# Editing an antibody against a Capnocytophaga Fic family protein

Target, a Fic family protein from Capnocytophaga (possibly one domain of it): QGVENSRSKTQGVKRQGVKRQGVEKARSNKKEKIIERIIAFCQEPHTLQEIAQELGFSDRYKMKRKYINPLLGDVLQMTSVESKNAPTQKYVVISK

Starting antibody Fv, numbered sequentially along each chain: VH: EVQLVESGGGLIQPGGSLRLSCAASGFTISDSHMSWVRQAPGKGLEWVSVIWLEDETGYADSVKGRFTISRDNSKNTLYLQMSSLRAEDTAVYYCARRSQDGKGYWGQGTMVTVSS VL: DIQMTQSPFTLSASVGDRVTITCRASQSIVNALNWYQQKPGKAPKLLIYAASNLQSGVPSRFSGSESGTDFTLTISSLQPEDFATYYCQQTFDTPYTFGQGTKVEIK

Folding the sequences together gives this model.
Amino acid sequence: QGVENSRSKTQGVKRQGVKRQGVEKARSNKKEKIIERIIAFCQEPHTLQEIAQELGFSDRYKMKRKYINPLLGDVLQMTSVESKNAPTQKYVVISK
Amino acid sequence: EVQLVESGGGLIQPGGSLRLSCAASGFTISDSHMSWVRQAPGKGLEWVSVIWLEDETGYADSVKGRFTISRDNSKNTLYLQMSSLRAEDTAVYYCARRSQDGKGYWGQGTMVTVSS
Amino acid sequence: DIQMTQSPFTLSASVGDRVTITCRASQSIVNALNWYQQKPGKAPKLLIYAASNLQSGVPSRFSGSESGTDFTLTISSLQPEDFATYYCQQTFDTPYTFGQGTKVEIK
Repeated sequence: QGVENSRSKTQGVKRQGVKRQGVEKARSNKKEKIIERIIAFCQEPHTLQEIAQELGFSDRYKMKRKYINPLLGDVLQMTSVESKNAPTQKYVVISK
Repeated sequence: EVQLVESGGGLIQPGGSLRLSCAASGFTISDSHMSWVRQAPGKGLEWVSVIWLEDETGYADSVKGRFTISRDNSKNTLYLQMSSLRAEDTAVYYCARRSQDGKGYWGQGTMVTVSS
Repeated sequence: DIQMTQSPFTLSASVGDRVTITCRASQSIVNALNWYQQKPGKAPKLLIYAASNLQSGVPSRFSGSESGTDFTLTISSLQPEDFATYYCQQTFDTPYTFGQGTKVEIK
């Protein structure tokens, strides 16, 4: 009952809350490491498939939504004027 | 040209709910990252929420579970659904666009006052 | 969370002065840093994105640079319209935190 109720439950909720906090922290560290690897790899232009292969993701579109899209326009840029979703599209770190 | 027009602000009691709207023109809202940023009176800027391409979202810890960012592409409009409002949510709320080429645009803001 | 420490908080300057404003990130953010200008009663305006890229329509007297986790906004020759508050923002990872702001005032 996560909403199980608007109020917390007994000790189970406390233990679950602590466990959730630990999981959220571990996910944050994993996300930062993934972002760092993407930035390092994308010092040179690469396709979505190449990035997914380098990082070990089997679902390149899930990787795009979760990790690439948040970086577009701030850290990464697309290199091609072709269709945004073309398999030949490449991604590179925005240079000075 | 590109315009962002926020609306829906007003005076609300603590615990209340309010939905902010941001009508976009000059671009297709689904092609950009859209954000909400707020500024309490006399204070600095605070990032609130983002909706990225393909509708993944992110939130500041202070609003997680209380605010929901969304957009309606048929109306070219961004929303911020706010609930369980608190006095510290009092601020001008700006919607902001970041295009994929780095260009940035801001609306004029809408004031939300949370007071008894 | 990534903290952005902006300095100075207030800066007094005359028209024609060279003005520098700094932001320090609490960790590496690569070049994911934006600079904004805000005048009283107005929305912020993007000046610089990705640390050093000038937004379209922004005068060339504005520039940005980086060294490690230190980022600098420079106005090479301050103009009357440049008296405003300036903010940096990191866009590397959520929450996308802002610096505290630098108010540039007429001397």

All structures and binding outcomes here were predicted by computation, and none was measured.

Design 1. With light-chain A32F, we'd expect much weaker binding than the starting antibody's. Ala32, in CDR-L1, had only brushed the target's Asp74 and Val75, and the Phe variant could not be placed on the target with confidence. A rigid aromatic ring may have been too bulky here.

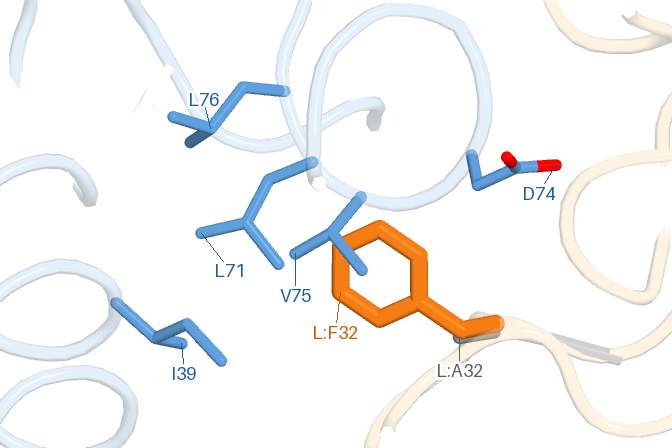
Light-chain A32F overlaid on the earlier pose near target Asp74 and Val75, with the old side chain gray, the new one orange and target residues blue. The close-ups each come from a single predicted structure, whose polar contacts are dashed; a bond that most other predictions lack is treated as absent in the text.

Design 2. The computed result for light-chain Y49M was far weaker binding. Tyr49, a framework residue, had merely grazed the target's Gly73, yet with Met there was no reliable pose. So small a contact did not explain the loss.

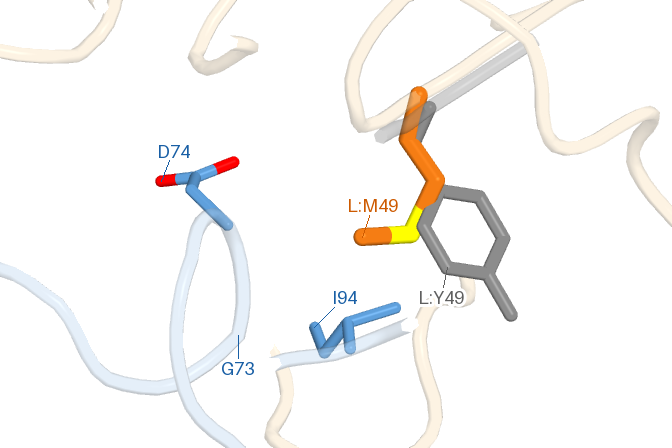
Light-chain Y49M near target Gly73, Asp74 and Ile94.

Design 3. Heavy-chain E54W sharply decreased predicted affinity. In CDR-H2, Glu54 had formed a salt bridge with the target's Lys64, packed against Arg65 and hydrogen-bonded to Asn69. The Trp variant had no dependable pose, probably because a large, neutral ring was a poor substitute for an acid in this positively charged patch.

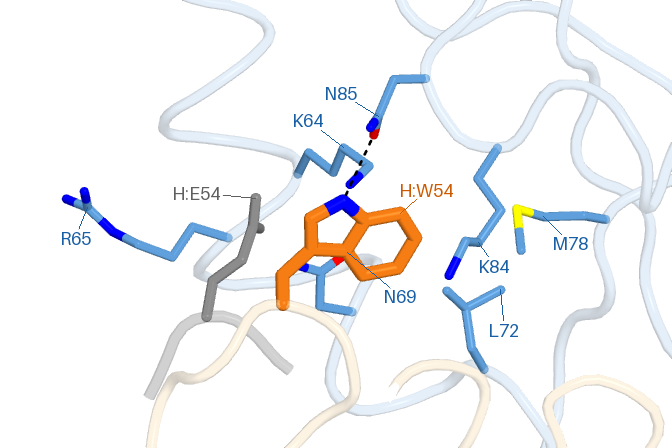
Heavy-chain E54W near target Lys64, Arg65 and Asn69.

Design 4. For light-chain D93Y, we'd expect much stronger binding, and it became the running best. Asp93, in CDR-L3, had made a salt bridge with the target's Lys31, whereas Tyr packed against neighboring Glu32. Heavy-chain Gln100 also gained contact with target Leu72. The added packing may have outweighed an exposed charge pair, which often contributes little.

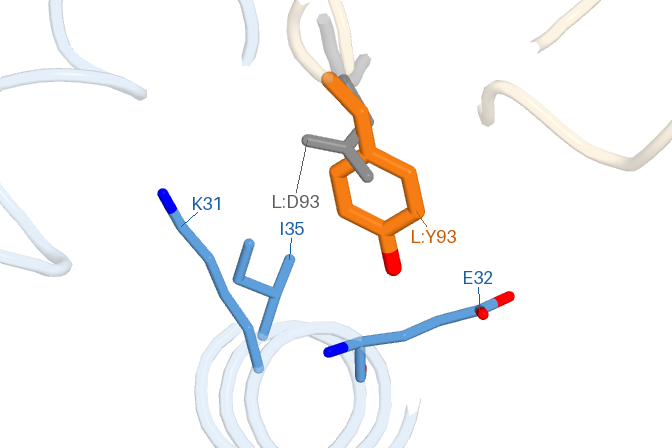
Light-chain D93Y beside target Lys31, Glu32 and Ile35.

Design 5. Heavy-chain L53P and E54V, together with light-chain N31L, gave far weaker computed binding. Leu53 had packed on the target's Asn69 and hydrogen-bonded to it through its backbone. Pro, which lacks a backbone NH, made no lasting contact. Val54 still leaned on target Arg65 but lost Glu's bonds to Lys64 and Asn69, while Leu31, like Asn before it, hardly reached the target. The CDR-H2 losses were the likeliest cause, though no edit was isolated.

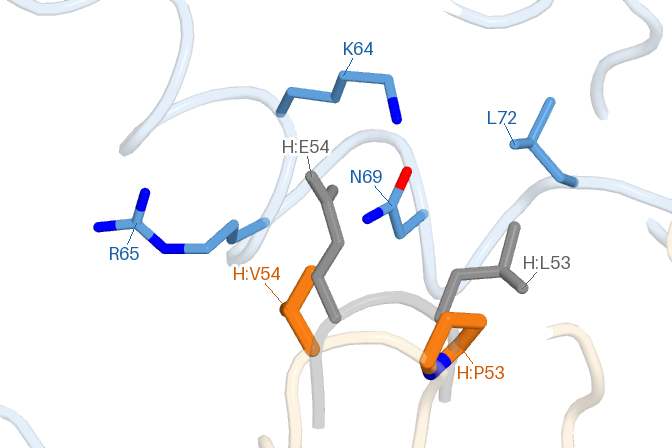
Heavy-chain L53P and E54V near target Lys64, Arg65 and Asn69.

Design 6. Light-chain N31I, A32L and Y93D increased predicted affinity, making this the running best. Asn31 and Ala32 had only skimmed the surface. Now Ile31 packed on the target's Val75, and Leu32 on Ile35, Leu71 and Val75, while the restored Asp93 regained its salt bridge to Lys31. The pose shifted, bringing light-chain Gln27 and Ser28 into hydrogen bonds with target Ser28 and Glu32, respectively, at the cost of some packing elsewhere. Covering a hydrophobic patch with aliphatic side chains plausibly helped, but the credit belonged to the edits as a group.

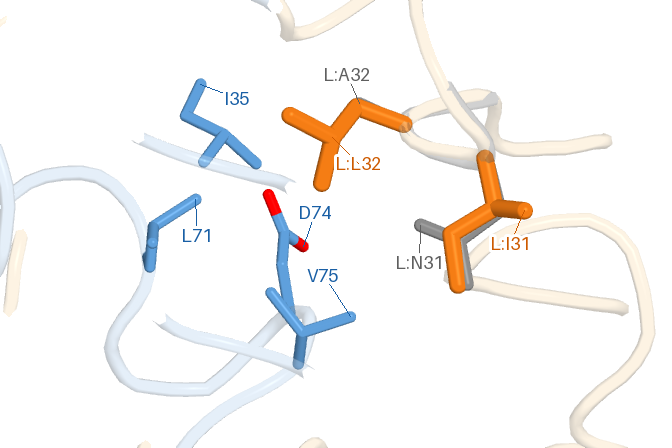
Light-chain N31I and A32L near target Ile35, Leu71 and Val75, with the old binder overlaid on the new pose.

Design 7. With heavy-chain H33N, we'd expect stronger binding, and it took over as the running best. Asn33, in CDR-H1, kept His's hydrogen bonds to the target backbone at Asn69 and Leu72 but no longer packed on Leu72. Heavy-chain Arg98 gained packing on target Asp74, and light-chain Ile31 lost its contact with Val75. The smaller amide may have made the same bonds more comfortably, although the contacts alone did not settle why it helped.

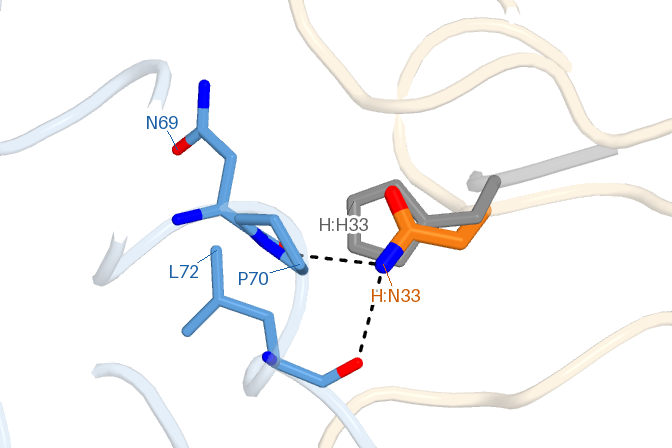
Heavy-chain H33N beside target Asn69, Pro70 and Leu72.

Design 8. Computed binding for light-chain T91G was essentially unaltered, so the edit was not kept. Thr91, in CDR-L3, had hydrogen-bonded to the target's Asp74, and Gly made no persistent contact. That bond seemed dispensable, perhaps because heavy-chain Arg98 also engaged Asp74.

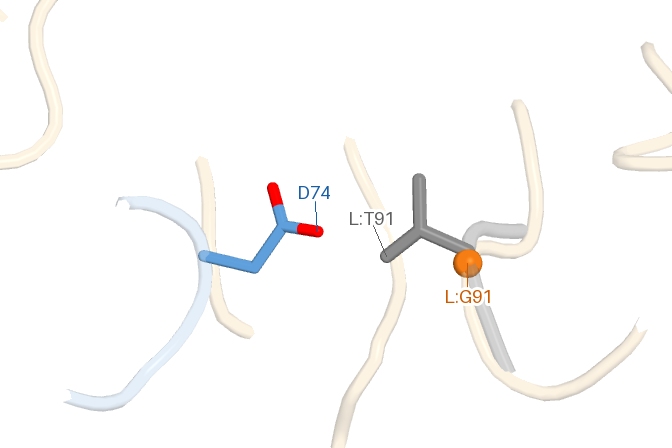
Light-chain T91G beside target Asp74.

Design 9. Heavy-chain S30D with light-chain I31G and L32G greatly decreased predicted affinity, leaving no trustworthy pose. Ser30 had scarcely touched the target's Lys84, but in the running best Ile31 packed on target Ile39, and Leu32 on Ile35, Leu71 and Val75. The glycines removed those hydrophobic side chains and may have loosened CDR-L1, which probably mattered more than the heavy-chain edit.

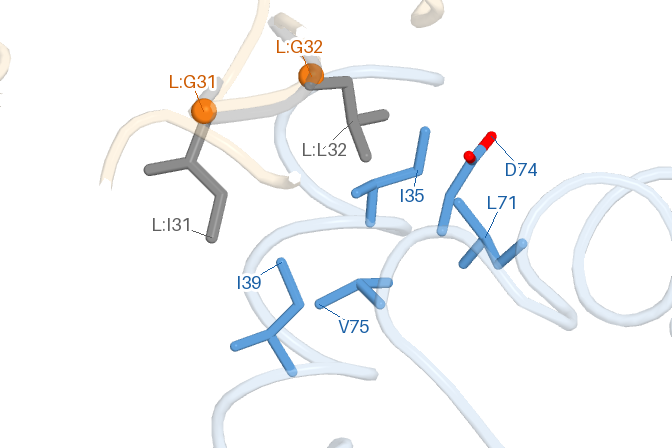
Light-chain I31G and L32G overlaid on the earlier pose near target Ile35, Ile39, Leu71 and Val75.

Design 10. For heavy-chain S99T, we'd expect binding on par with the running best, which stayed in place. Both Ser and Thr at this CDR-H3 position only grazed the target's Gly73, so the extra methyl group apparently had little to grip. Heavy-chain Arg98 lost its packing on target Asp74 without an evident penalty.

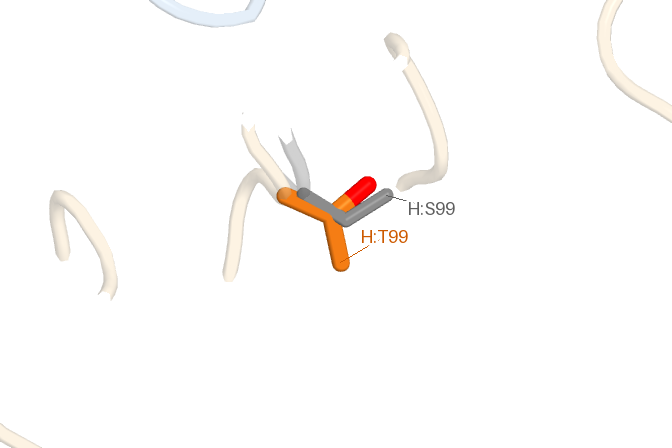
Heavy-chain S99T, with no target residue close enough to be drawn.

Design 11. Heavy-chain E56K left computed binding about the same and was set aside. Glu56, in CDR-H2, had packed against the target's Arg65 and formed a salt bridge with it, while Lys just brushed Arg65 and Lys66. A long, flexible side chain may simply have turned toward solvent, making the charge reversal tolerable.

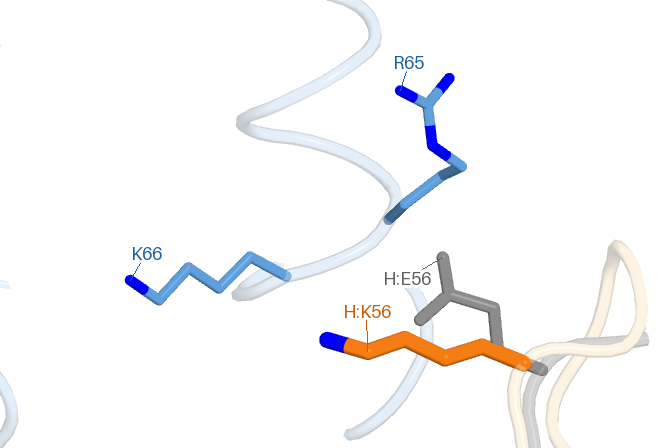
Heavy-chain E56K near target Arg65 and Lys66.

Design 12. Heavy-chain N33H with light-chain L32A and T91S decreased predicted affinity. His33 retained the bonds to the target backbone at Asn69 and Leu72, and Ser91 still hydrogen-bonded to Asp74. Ala32, however, packed only on Asp74, giving up Leu's hydrophobic partners, and light-chain Gln27 and Ser28 lost their hydrogen bonds to the target. A few new contacts elsewhere did not compensate. Either reversion, to His33 or to Ala32, could have contributed.

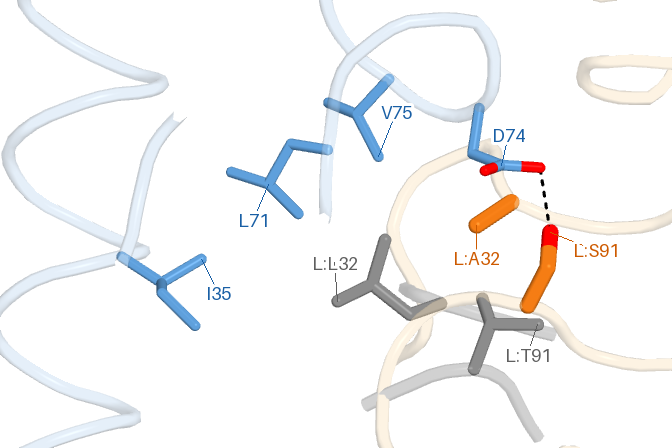
Light-chain L32A and T91S near target Ile35, Leu71, Asp74 and Val75.

Design 13. With heavy-chain Q100S and light-chain L32A and Q55E, we'd expect weaker binding than the running best's. Gln100, in CDR-H3, had packed on the target's Met78 and hydrogen-bonded to its backbone, and the shorter Ser did neither. Ala32 barely reached target Val75, and light-chain position 55 made no steady contact as Gln or Glu. Heavy-chain Glu54 also lost its bond to target Asn69. Both shortened side chains were plausible causes.

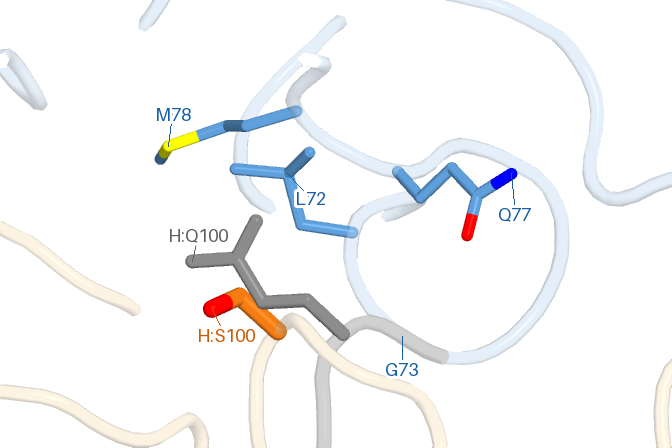
Heavy-chain Q100S near target Gly73, Gln77 and Met78.

Design 14. Heavy-chain S30Y and S99I with light-chain Y49I gave roughly unchanged computed binding and were not carried forward. Tyr30 gained a hydrogen bond from its backbone to the target's Lys84, Ile99 stayed as marginal as Ser, and Ile49 packed on target Ile94, as Tyr49 did in this pose. Light-chain Asn53 gained a bond to the Ile94 backbone, while light-chain Thr91 traded its bond to Asp74 for packing. These changes may have been minor or may have cancelled out.

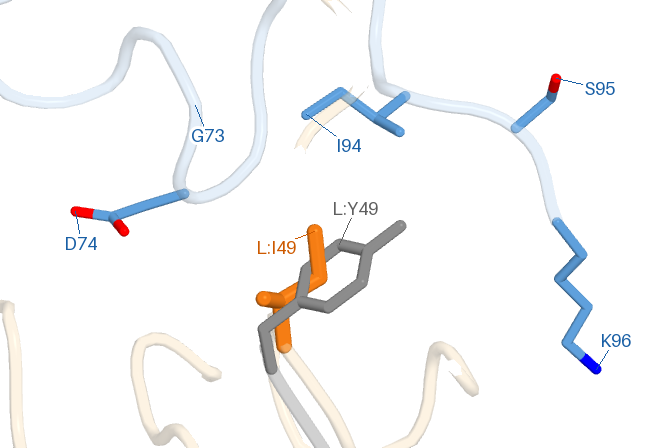
Light-chain Y49I near target Gly73, Ile94 and Lys96.

Design 15. Heavy-chain Q100H with light-chain S28D and F92S lowered predicted affinity. His100 still packed on the target's Met78 but lost the bond to its backbone. Light-chain Asp28 left target Glu32 for target Ser28, displacing or replacing the bond from light-chain Gln27, and sat near the like-charged Glu36. Ser92 kept its backbone bond to target Lys31 and added a hydrogen bond to Glu32, but lacked Phe's packing on Lys31, Glu32 and Ile35. Repulsion, lost packing and lost bonds could all have played a part.

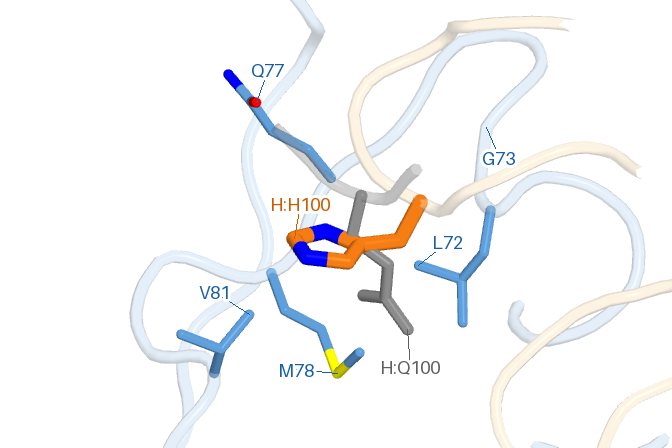
Heavy-chain Q100H near target Gln77, Met78 and Val81.

Design 16. For light-chain L32E, F92V and D93N, we'd expect far weaker binding, and no confident pose emerged. Glu put a charge where Leu32 had met the target's Ile35, Leu71 and Val75, close to the acidic Asp74. Val removed the ring that had covered target Lys31, Glu32 and Ile35, and Asn could not form Asp93's salt bridge with Lys31. The misplaced charge was a likely problem, but it was not tested alone.

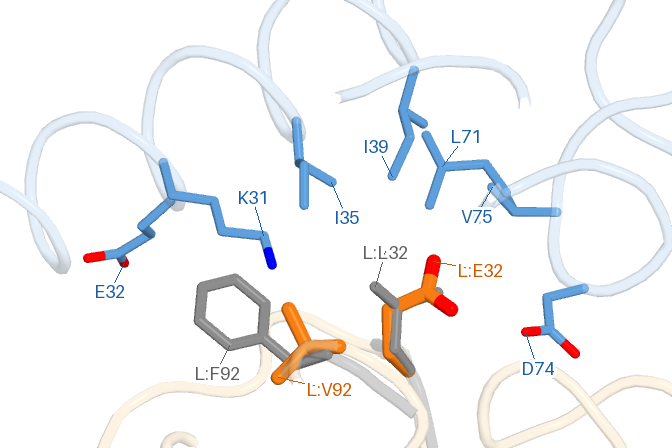
Light-chain L32E and F92V overlaid on the earlier pose near target Lys31, Ile35, Leu71 and Val75.

The best overall was design 7, which carried light-chain N31I and A32L and heavy-chain H33N, with light-chain position 93 back at its original Asp. It had a confidently modelled interface and was predicted to bind much more strongly than the starting antibody.

Its sequence: VH: EVQLVESGGGLIQPGGSLRLSCAASGFTISDSNMSWVRQAPGKGLEWVSVIWLEDETGYADSVKGRFTISRDNSKNTLYLQMSSLRAEDTAVYYCARRSQDGKGYWGQGTMVTVSS VL: DIQMTQSPFTLSASVGDRVTITCRASQSIVILLNWYQQKPGKAPKLLIYAASNLQSGVPSRFSGSESGTDFTLTISSLQPEDFATYYCQQTFDTPYTFGQGTKVEIK

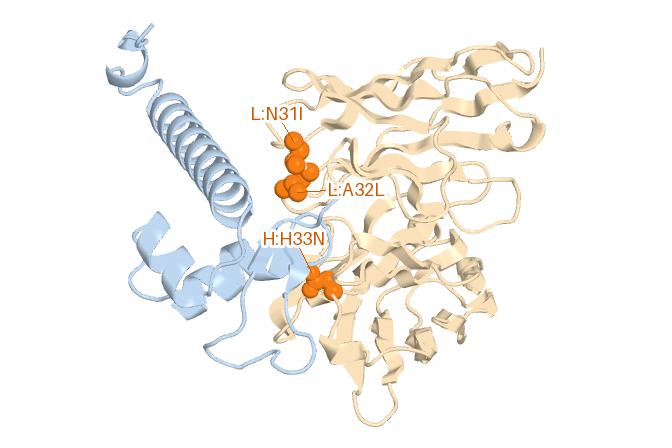
The final complex, with the target pale blue, the binder pale orange and side chains that differ from the start shown as orange spheres.

On the light chain, the predictions favored aliphatic side chains over the target's hydrophobic patch of Ile35, Ile39, Leu71 and Val75, supplied by Ile31 and Leu32, with Phe92 alongside on Ile35. Position 93 could use either Asp against target Lys31 or Tyr against Glu32, and Tyr was never tried in the shifted pose.

On the heavy chain, they favored a small amide at 33 to bond with the target backbone at Asn69 and Leu72, Leu53 against Asn69, an acid at 54 for Lys64 and Asn69, and a long polar Gln100 reaching Met78. Arg98 paired with target Asp74 but was never edited. Heavy-chain positions 56 and 99 and light-chain position 91 tolerated the changes tried.

The predictions argued against Trp at heavy-chain 54, and against Met at light-chain 49 and Phe at light-chain 32 in the starting antibody. With less certainty, since these edits came in groups, they also disfavored Pro and Val at heavy-chain 53 and 54, shrinking light-chain 31, 32 or 92, and placing acids at light-chain 28 or 32, near the target's own negative charges.